Design review: a nanobody against a DUF4219 domain-containing protein

The target is a DUF4219 domain-containing protein from asterids, and the sequence shown may be one domain of it.

Target: MASNSDSQSSLIPIFDGDDYDYWKIKIRTVLRAEGLWNIVEKGFAEPEDEADLSEAELKKLESSRCQDARALSKLQMGVTKPIFTRISTASTAKEAWEILEGEFHGDEKVRSINLQSLKKDF

Starting nanobody (both chains numbered sequentially): EVQLVESGGGLVQAGGSLRLSCAASGSTLSNMLTRWYRQAPGKQRELVASINSDGITNYVDSVKGRFTISRDNAENTLYLQMNSLKPEDTAVYYCWDLDYGSIPKEYWGQGTQVTVSS

Here is the predicted structure of the unmutated complex.
């Protein structure tokens, strides 16, 4: 029994493609409890160039990158392998979240969101 | 909420001077990396000058010796003193701030037009 080196990962709700709205509420609560929900919901700014950052500013940016990686890891652990392949290209927790939201929110809401996105593009 | 408001742009003859201001609210510029960017018509936005939380400044080569970035902590205002202006300095100038609250978030001003005539 060595499928998981972190016993806390066994507490993460698993999304297998069914009941997305139920899973979404539970995983968001897990992320909030760990102080990670803000970085999933809002993302964080990556400046175009780091050369002018002070040492203190770089530390803050690196802390945010670390928080994002922790959040992304929890989303990845919170899905089954077929779902993981859909978010595997996401480089941030916010990207992964938005992929899941766009693909699995209920049929009518997903169609409504997609239609709204197309209207925004035009 | 953070707001950045630029002022001080306008029309000026080559060789002249302007001072741009960026007043901040909802953020303390003295603890932040702040930058001036500019975008000329048909060109990509470029960094002009920056000042970090340690007060260290940086400039693009084309403005070195002519432009000076500074920050007034008491007024929470960023400045760009532009001397010896040239027609190629014509652009919309933007103030930019990276607010390091709990999560880094960038903010942009609305822009102020600088036009340098020959």
């Amino acid at each position: 029994m060595a499928s998981n080196s972190d016993s806390q990962s066994s507490l993460i709700p698993i999304f297998d493609g069914d009941d997305y709205d139920y899973w979404k509420i539970k995983i968001r609560t897990v992320l909030r409890a760990e102080g990670l929900w803000n970085i999933v919901e809002k993302g964080f700014a990556e400046p175009e160039d780091e050369a002018d950052l002070s040492e203190a500013e770089l530390k803050k940016l690196e802390s945010s990158r670390c928080q994002d990686a922790r959040a992304l890891s929890k989303l990845q652990m919170g899905v089954t392998k077929p779902i993981f392949t859909r978010i595997s290209t996401a480089s941030t927790a916010k990207e992964a979240w938005e992929i899941l939201e766009g693909e699995f929110h209920g049929d009518e809401k997903v169609r409504s969101i997609n239609l709204q996105s197309l209207k925004k593009d035009f | 909420e953070v707001q950045l408001v630029e002022s001080g742009g306008g029309l000026v003859q080559a060789g002249g001077s302007l001072r741009l201001s960026c007043a901040a609210s909802g953020s303390t510029l003295s603890n932040m990396l702040t930058r001036w960017y500019r975008q000329a018509p048909g060109k990509q936005r470029e960094l002009v000058a920056s000042i970090n939380s340690d007060g260290i400044t940086n400039y693009v080569d084309s403005v070195k010796g002519r432009f000076t970035i500074s920050r007034d902590n008491a007024e929470n205002t960023l400045y760009l003193q532009m001397n010896s202006l040239k027609p190629e300095d014509t652009a919309v100038y933007y103030c930019w701030d990276l607010d390091y609250g709990s999560i880094p978030k960038e903010y942009w001003g609305q822009g102020t037009q600088v036009t340098v005539s020959s």

The structures here are computed models, and whether each change helps or hurts binding is likewise a computational prediction that no measurement has confirmed.

1. The first variant makes two edits to the starting design, R35P in CDR1 and S50A in CDR2. It is predicted to bind more weakly, so the starting design remains the reference. Neither the old residues nor the new ones have a dependable modelled position against the target, so the contacts can't explain the result. What is certain is the chemistry removed: proline has no positive charge where arginine had one, and alanine lacks serine's hydroxyl. Because the edits come together, neither can be singled out.

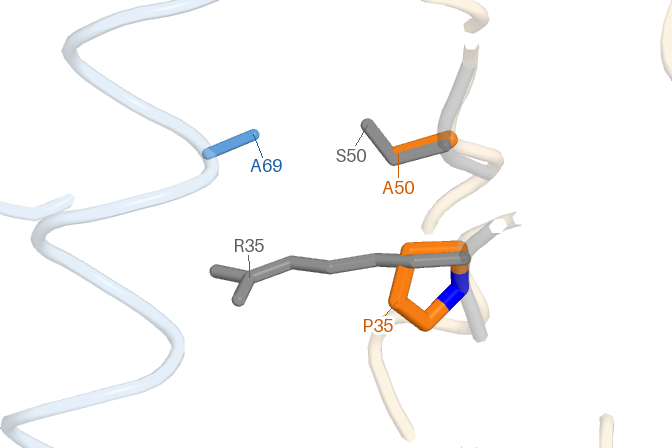
R35P and S50A, with the old binder laid onto the new pose: old side chains in gray, new ones in orange and target residue A69 in blue. Dashes in these pictures mark polar contacts in a single prediction; a bond that most other predictions lack is treated as absent in the text.

2. The next variant carries one edit in CDR3, Y100R. It is predicted to bind more weakly than the reference, which is still the starting design. The edit trades a large aromatic ring for a long, positively charged chain. Neither side chain is placed reliably in the models, so there is no contact to compare before and after, and the reason stays open.

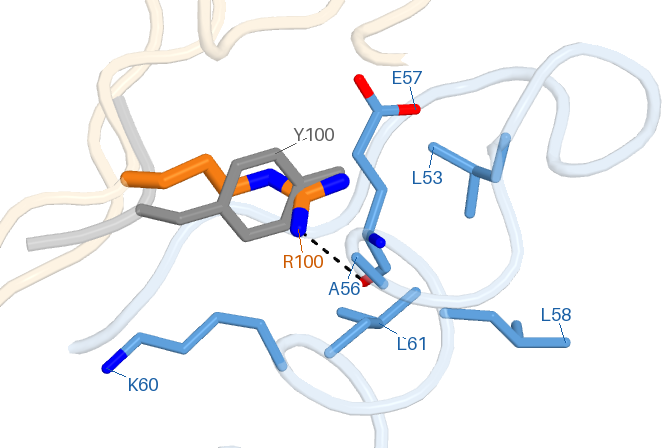
Y100R in CDR3, with target residues L53, E57, K60 and L61 among those drawn.

3. Here the same CDR3 position is changed to a different residue, Y100F. The variant is predicted to bind much more tightly than the starting design and becomes the new reference. The two side chains differ only by the tyrosine's hydroxyl. No trustworthy contact is available for the old Y100, but F100 is modelled against target residues L53, in a loop, and E57 and K60, on the helix that follows. A likely reason is that a ring without a polar group is better suited to lying against leucine and the carbon portions of the glutamate and lysine chains.

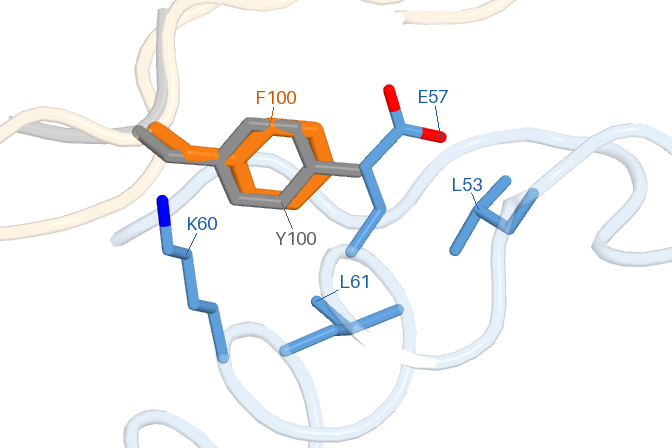
Y100F in CDR3, with target residues L53, E57, K60 and L61.

4. Two neighboring CDR2 residues change together in this variant, N52D and S53L. It is predicted to bind much more weakly, and the reference stays as it was, with F100. In the reference, the side chain of binder N52 hydrogen-bonds to the backbone of target D52, while binder S53 reaches target E57 through both its backbone and its side chain. None of these contacts can be placed with confidence in the variant. One plausible reason is that the edits put a negative charge beside an acidic stretch of the target and replace a hydroxyl with a greasy chain, though the pair can't be separated.

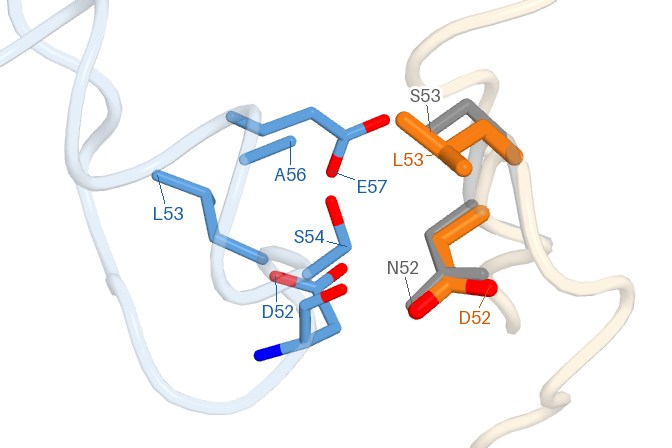
N52D and S53L, laid onto the earlier design's pose, with target residues D52, L53 and E57 among those drawn.

5. This variant combines L33I in CDR1 with K105G in CDR3. It is predicted to bind much more weakly than the reference, which is kept. The local picture at position 33 doesn't look like a loss: L33 lies against target D52 and L53, and I33 keeps both, adds E57 and gains a hydrogen bond to E57 from its own backbone. At position 105, lysine only grazes target A45, and glycine does little more, brushing F44 and A45. P104 also picks up contacts with target K42, G43 and F44. Elsewhere, however, the model loses the salt bridge between binder R45 and target E48, the hydrogen bond from N52 to the backbone of target D52, and the contact between I103 and target I39. Those losses may outweigh the gains, but the contacts don't show which edit is responsible.

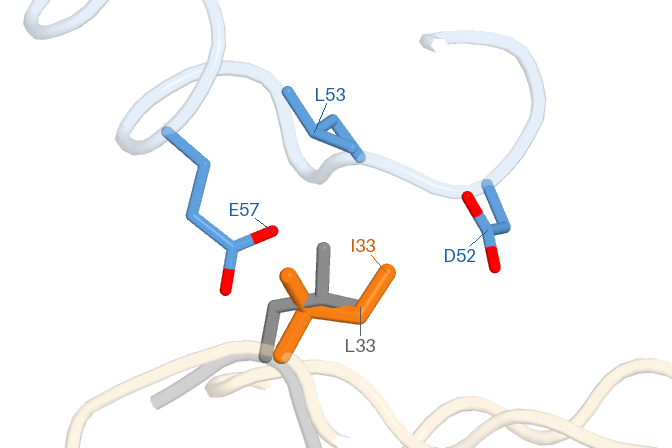
L33I in CDR1, with target residues D52, L53 and E57.

6. Both edits in this variant fall in CDR2, S50T and N58W. The prediction is for much weaker binding, and the reference is unchanged. Binder S50 hydrogen-bonds to target D52 and rests against it, while N58 sits at the edge of the same aspartate with only slight contact. Neither replacement has a reliable position. Threonine keeps the hydroxyl but is bulkier, and tryptophan is far larger than asparagine, so crowding around D52 is a reasonable suspicion, with no way to divide the blame.

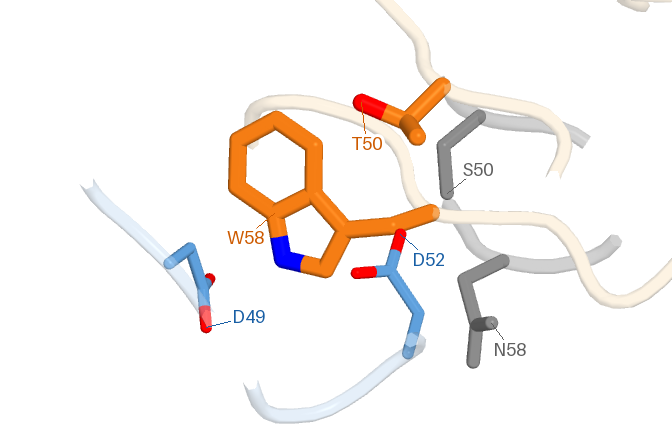
S50T and N58W in CDR2, with target residues D49 and D52.

7. Position 50 changes again, this time alongside position 54: S50Y and D54Y. This variant too is predicted to bind much more weakly, and the reference carries on. S50 has the same hydrogen bond and close contact with target D52 as before, whereas binder D54 makes only marginal contact with target S54. Both tyrosines lack a dependable placement. A small residue is replaced by a large ring at position 50, which may not fit against D52, but D54Y could contribute as well.

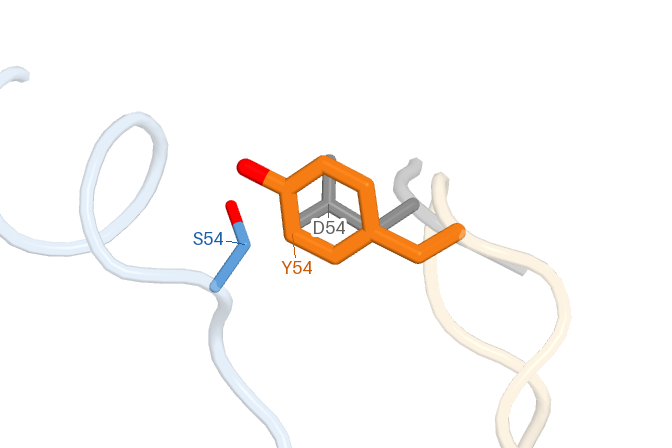
D54Y in CDR2, laid onto the earlier design's pose, with target residue S54.

8. D54H in CDR2 is paired here with P104L in CDR3. The variant is predicted to bind much more weakly than the reference, which stays in place. Binder D54 has little to lose, as it only grazes target S54. P104 does more: its backbone hydrogen-bonds with the backbone of target A45, and its ring lies against S64. Neither new residue is positioned with confidence. Leucine is more flexible than proline, so the loop may no longer hold its shape as well, though the histidine's share is unknown.

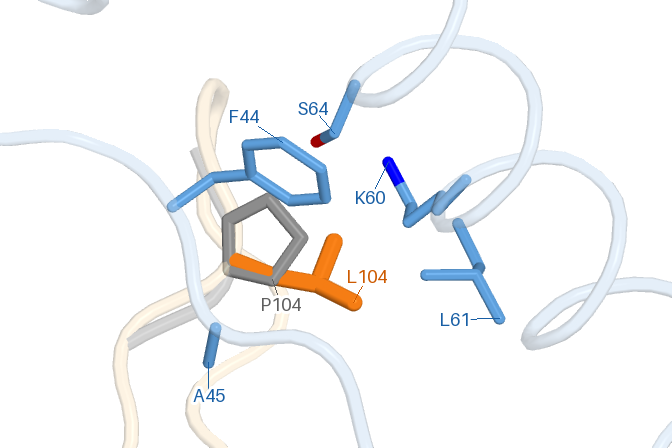
P104L in CDR3, with target residues F44, A45 and S64 among those drawn.

9. This variant joins N52G in CDR2 to W96T in CDR3. It is predicted to bind much more weakly, so the reference is retained. The side chain of N52 hydrogen-bonds to the backbone of target D52, and W96 lies against target P47. Glycine has no side chain to make that bond, and threonine offers far less surface than tryptophan. Either loss could matter, and the model gives no trustworthy pose from which to weigh them.

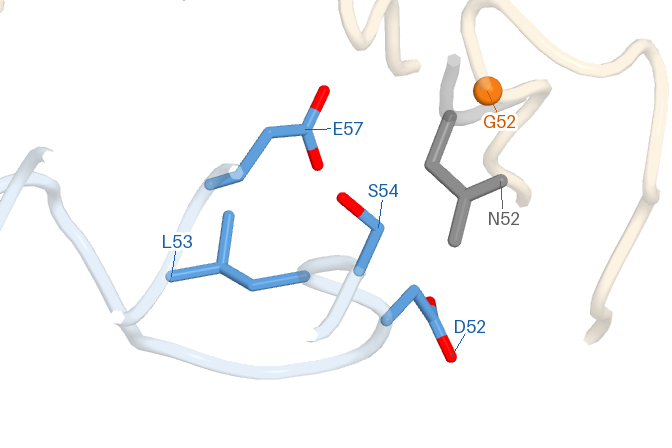
N52G in CDR2, with target residues D52, L53, S54 and E57.

10. A single CDR3 edit, K105Q, defines this variant. It is predicted to bind more tightly and becomes the new reference, now carrying F100 and Q105. K105 only grazes target A45. The side chain of Q105 instead hydrogen-bonds to the backbone of target G43, and nearby I103 gains contact with target F44. The likely reason is that the neutral, polar glutamine is suited to hydrogen-bonding with exposed loop backbone, a contact the model doesn't show for lysine.

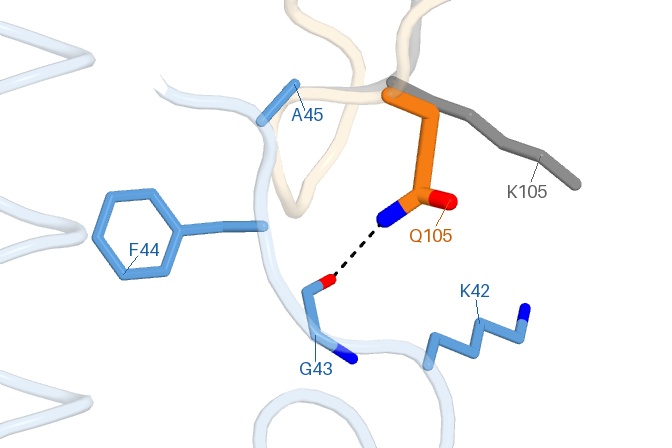
K105Q in CDR3, with target residues K42, G43, F44 and A45.

11. Two CDR2 positions are edited together once more, S50N and D54Y. The variant is predicted to bind much more weakly than the reference, which doesn't change. S50 again gives up its hydrogen bond and close contact with target D52, and D54 its slight touch on S54, with no reliable arrangement in their place. Asparagine is polar and able to hydrogen-bond, so polarity alone doesn't seem to be enough at position 50. Its larger size may be the difficulty, but D54Y clouds the reading.

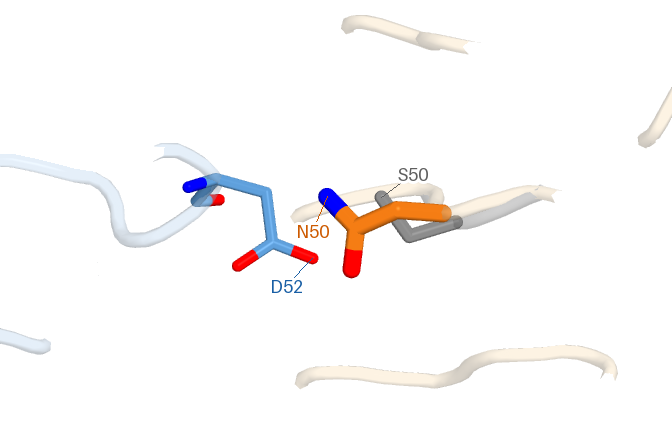
S50N in CDR2, laid onto the earlier design's pose, with target residue D52.

12. R35K in CDR1 and F100Y in CDR3 are made together, the second restoring the residue of the starting design. Much weaker binding is predicted, and the reference stands. The side chain of R35 hydrogen-bonds to the backbone of target D49 and forms a salt bridge with D52, while F100 lies against E57 and K60. Neither new side chain is placed dependably. Restoring the tyrosine hydroxyl would be expected to hurt, given the third variant, but lysine also lacks arginine's broad, multiply bonding head group, so the cause remains shared.

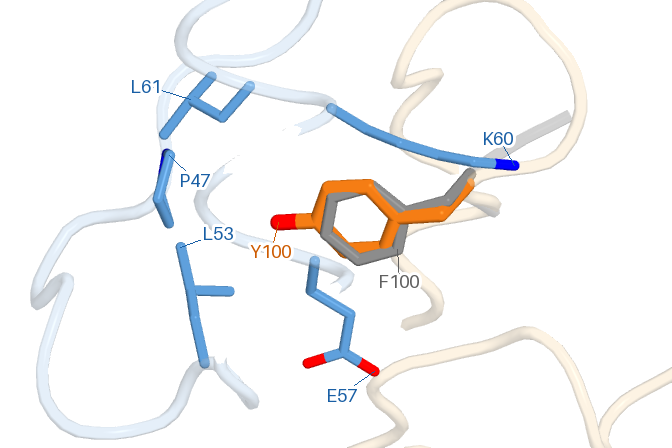
F100Y in CDR3, with target residues L53, E57, K60 and L61 among those drawn.

13. The only edit here is I103L, in CDR3. Predicted binding is about the same as the reference's, and the reference is kept. I103 lies against target N38 and I39, on a helix, and F44, in the loop after it. L103 keeps the first two and loses F44. Both residues are nonpolar and similar in size, which probably explains why so little changes.

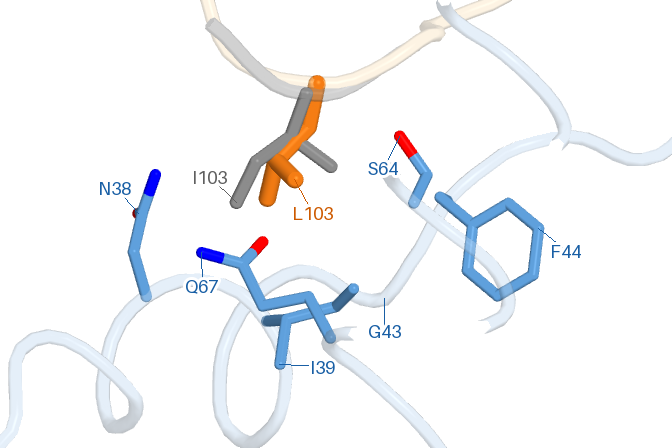
I103L in CDR3, with target residues N38, I39 and F44 among those drawn.

14. Two CDR3 residues change in this variant, L98M and I103V. It is predicted to bind more tightly and becomes the reference, adding M98 and V103 to F100 and Q105. L98 touches only target P47, while M98 reaches both P47 and A45. V103 keeps all three of isoleucine's contacts, N38, I39 and F44, despite being smaller. The longer, flexible methionine may account for the wider contact, but the two edits were not tested apart, so the gain belongs to the pair.

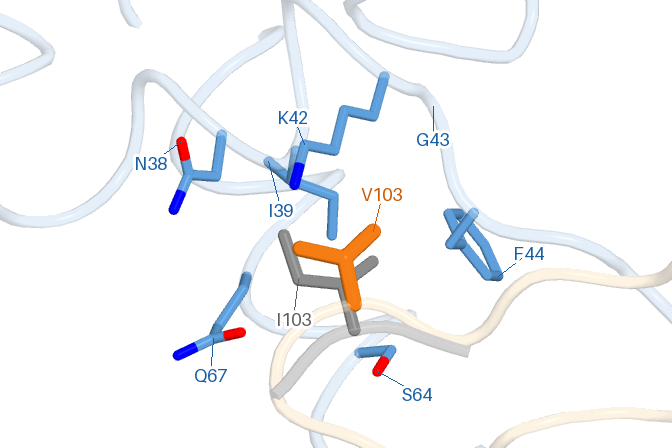
I103V in CDR3, with target residues N38, I39 and F44 among those drawn.

15. CDR1 takes a single edit, R35F. This variant is predicted to bind much more weakly, and the reference remains. R35 supplies a side-chain hydrogen bond to the backbone of target D49 and a salt bridge to D52. Phenylalanine is uncharged and can make neither, which is the probable reason for the loss, although its own position isn't modelled reliably.

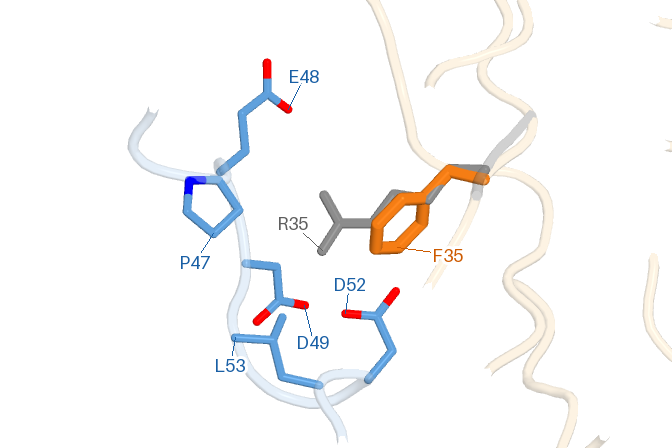
R35F in CDR1, laid onto the earlier design's pose, with target residues E48, D49 and D52 among those drawn.

16. Two CDR1 residues change here, L33Y and R35K. Predicted binding is much weaker, and the reference is kept. Y33 holds on to target D52 and L53 and adds E57, so position 33 gains contact. K35, though, keeps neither the hydrogen bond to D49 nor the salt bridge to D52 and only skims E48. The model also loses the salt bridge from R45 to E48, the contact of S50 with D52 and that of F100 with L53. Lysine keeps the positive charge, so charge alone appears insufficient at position 35, though the tyrosine may also play a part.

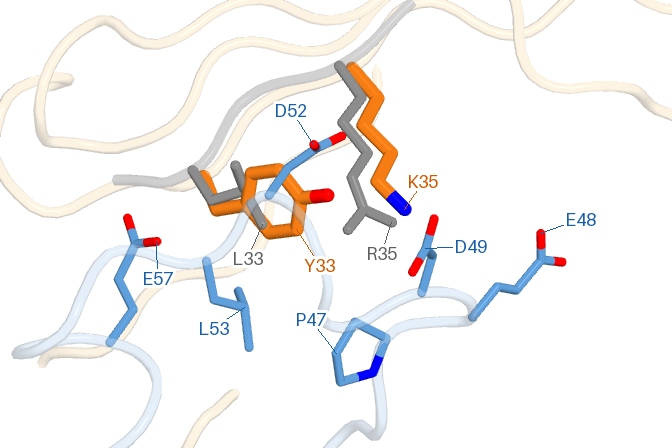
L33Y and R35K in CDR1, with target residues E48, D49, D52 and E57 among those drawn.

17. The last variant pairs L33V in CDR1 with S53R in CDR2. It is predicted to bind much more weakly than the reference, which is retained. L33 lies against target D52 and L53, and S53 hydrogen-bonds to E57 through both backbone and side chain. Neither replacement has a confident position. Arginine's charge might be expected to suit E57, so its much greater size is a more likely problem than its charge, but valine's shorter side chain could also cost contact.

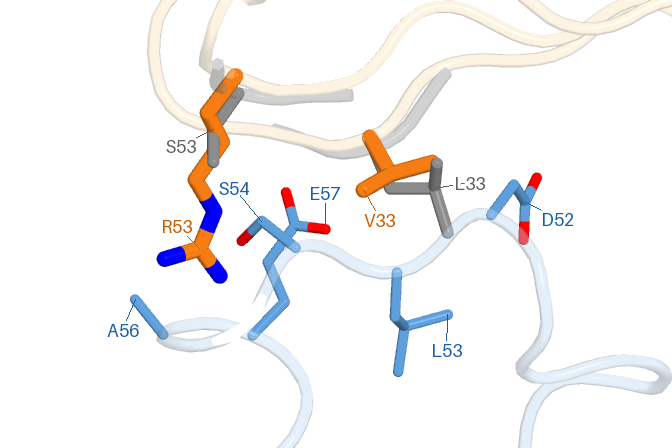
L33V and S53R, laid onto the earlier design's pose, with target residues D52, L53 and E57 among those drawn.

The best design overall is therefore the variant from the fourteenth trial, which differs from the start by Y100F, K105Q, L98M and I103V. It is predicted to bind much more tightly than the starting design, and its interface is modelled with moderate confidence.

Final design: EVQLVESGGGLVQAGGSLRLSCAASGSTLSNMLTRWYRQAPGKQRELVASINSDGITNYVDSVKGRFTISRDNAENTLYLQMNSLKPEDTAVYYCWDMDFGSVPQEYWGQGTQVTVSS

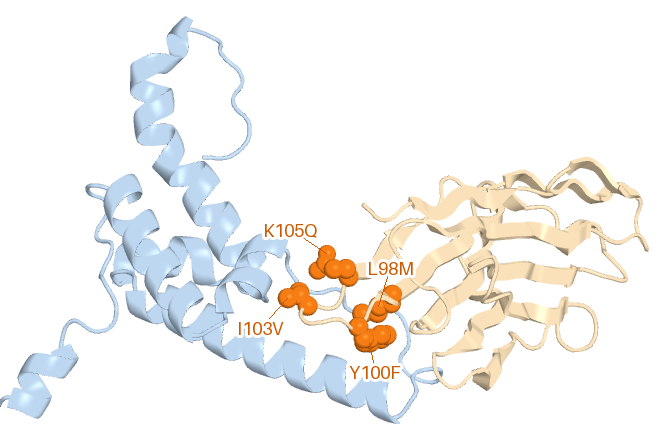
The whole final complex, with the target in pale blue, the binder in pale orange and the side chains that differ from the start as orange spheres.

The predictions favor a binder that meets this target's acidic loop with a well-placed positive charge and small polar groups, and its neighboring helices with nonpolar side chains. Position 35 wants arginine, for D49 and D52: phenylalanine fails alone, and lysine fails in both pairs that include it. Position 50 favors a small serine beside D52, and positions 52 and 53 favor asparagine and serine, for the D52 backbone and E57, though every edit at these three was tested in a pair. In CDR3, position 100 wants phenylalanine; the tyrosine hydroxyl and arginine's charge are both best avoided. Glutamine suits position 105, where it can bond to the G43 backbone. Position 103 accepts isoleucine or leucine about equally, and valine works alongside M98, so a medium-sized nonpolar residue is enough. Keeping L33, W96 and P104 is the cautious choice, since their replacements appear only in pairs that are predicted to do much worse. The same caution applies to large residues at positions 54 and 58, whose own contacts are slight.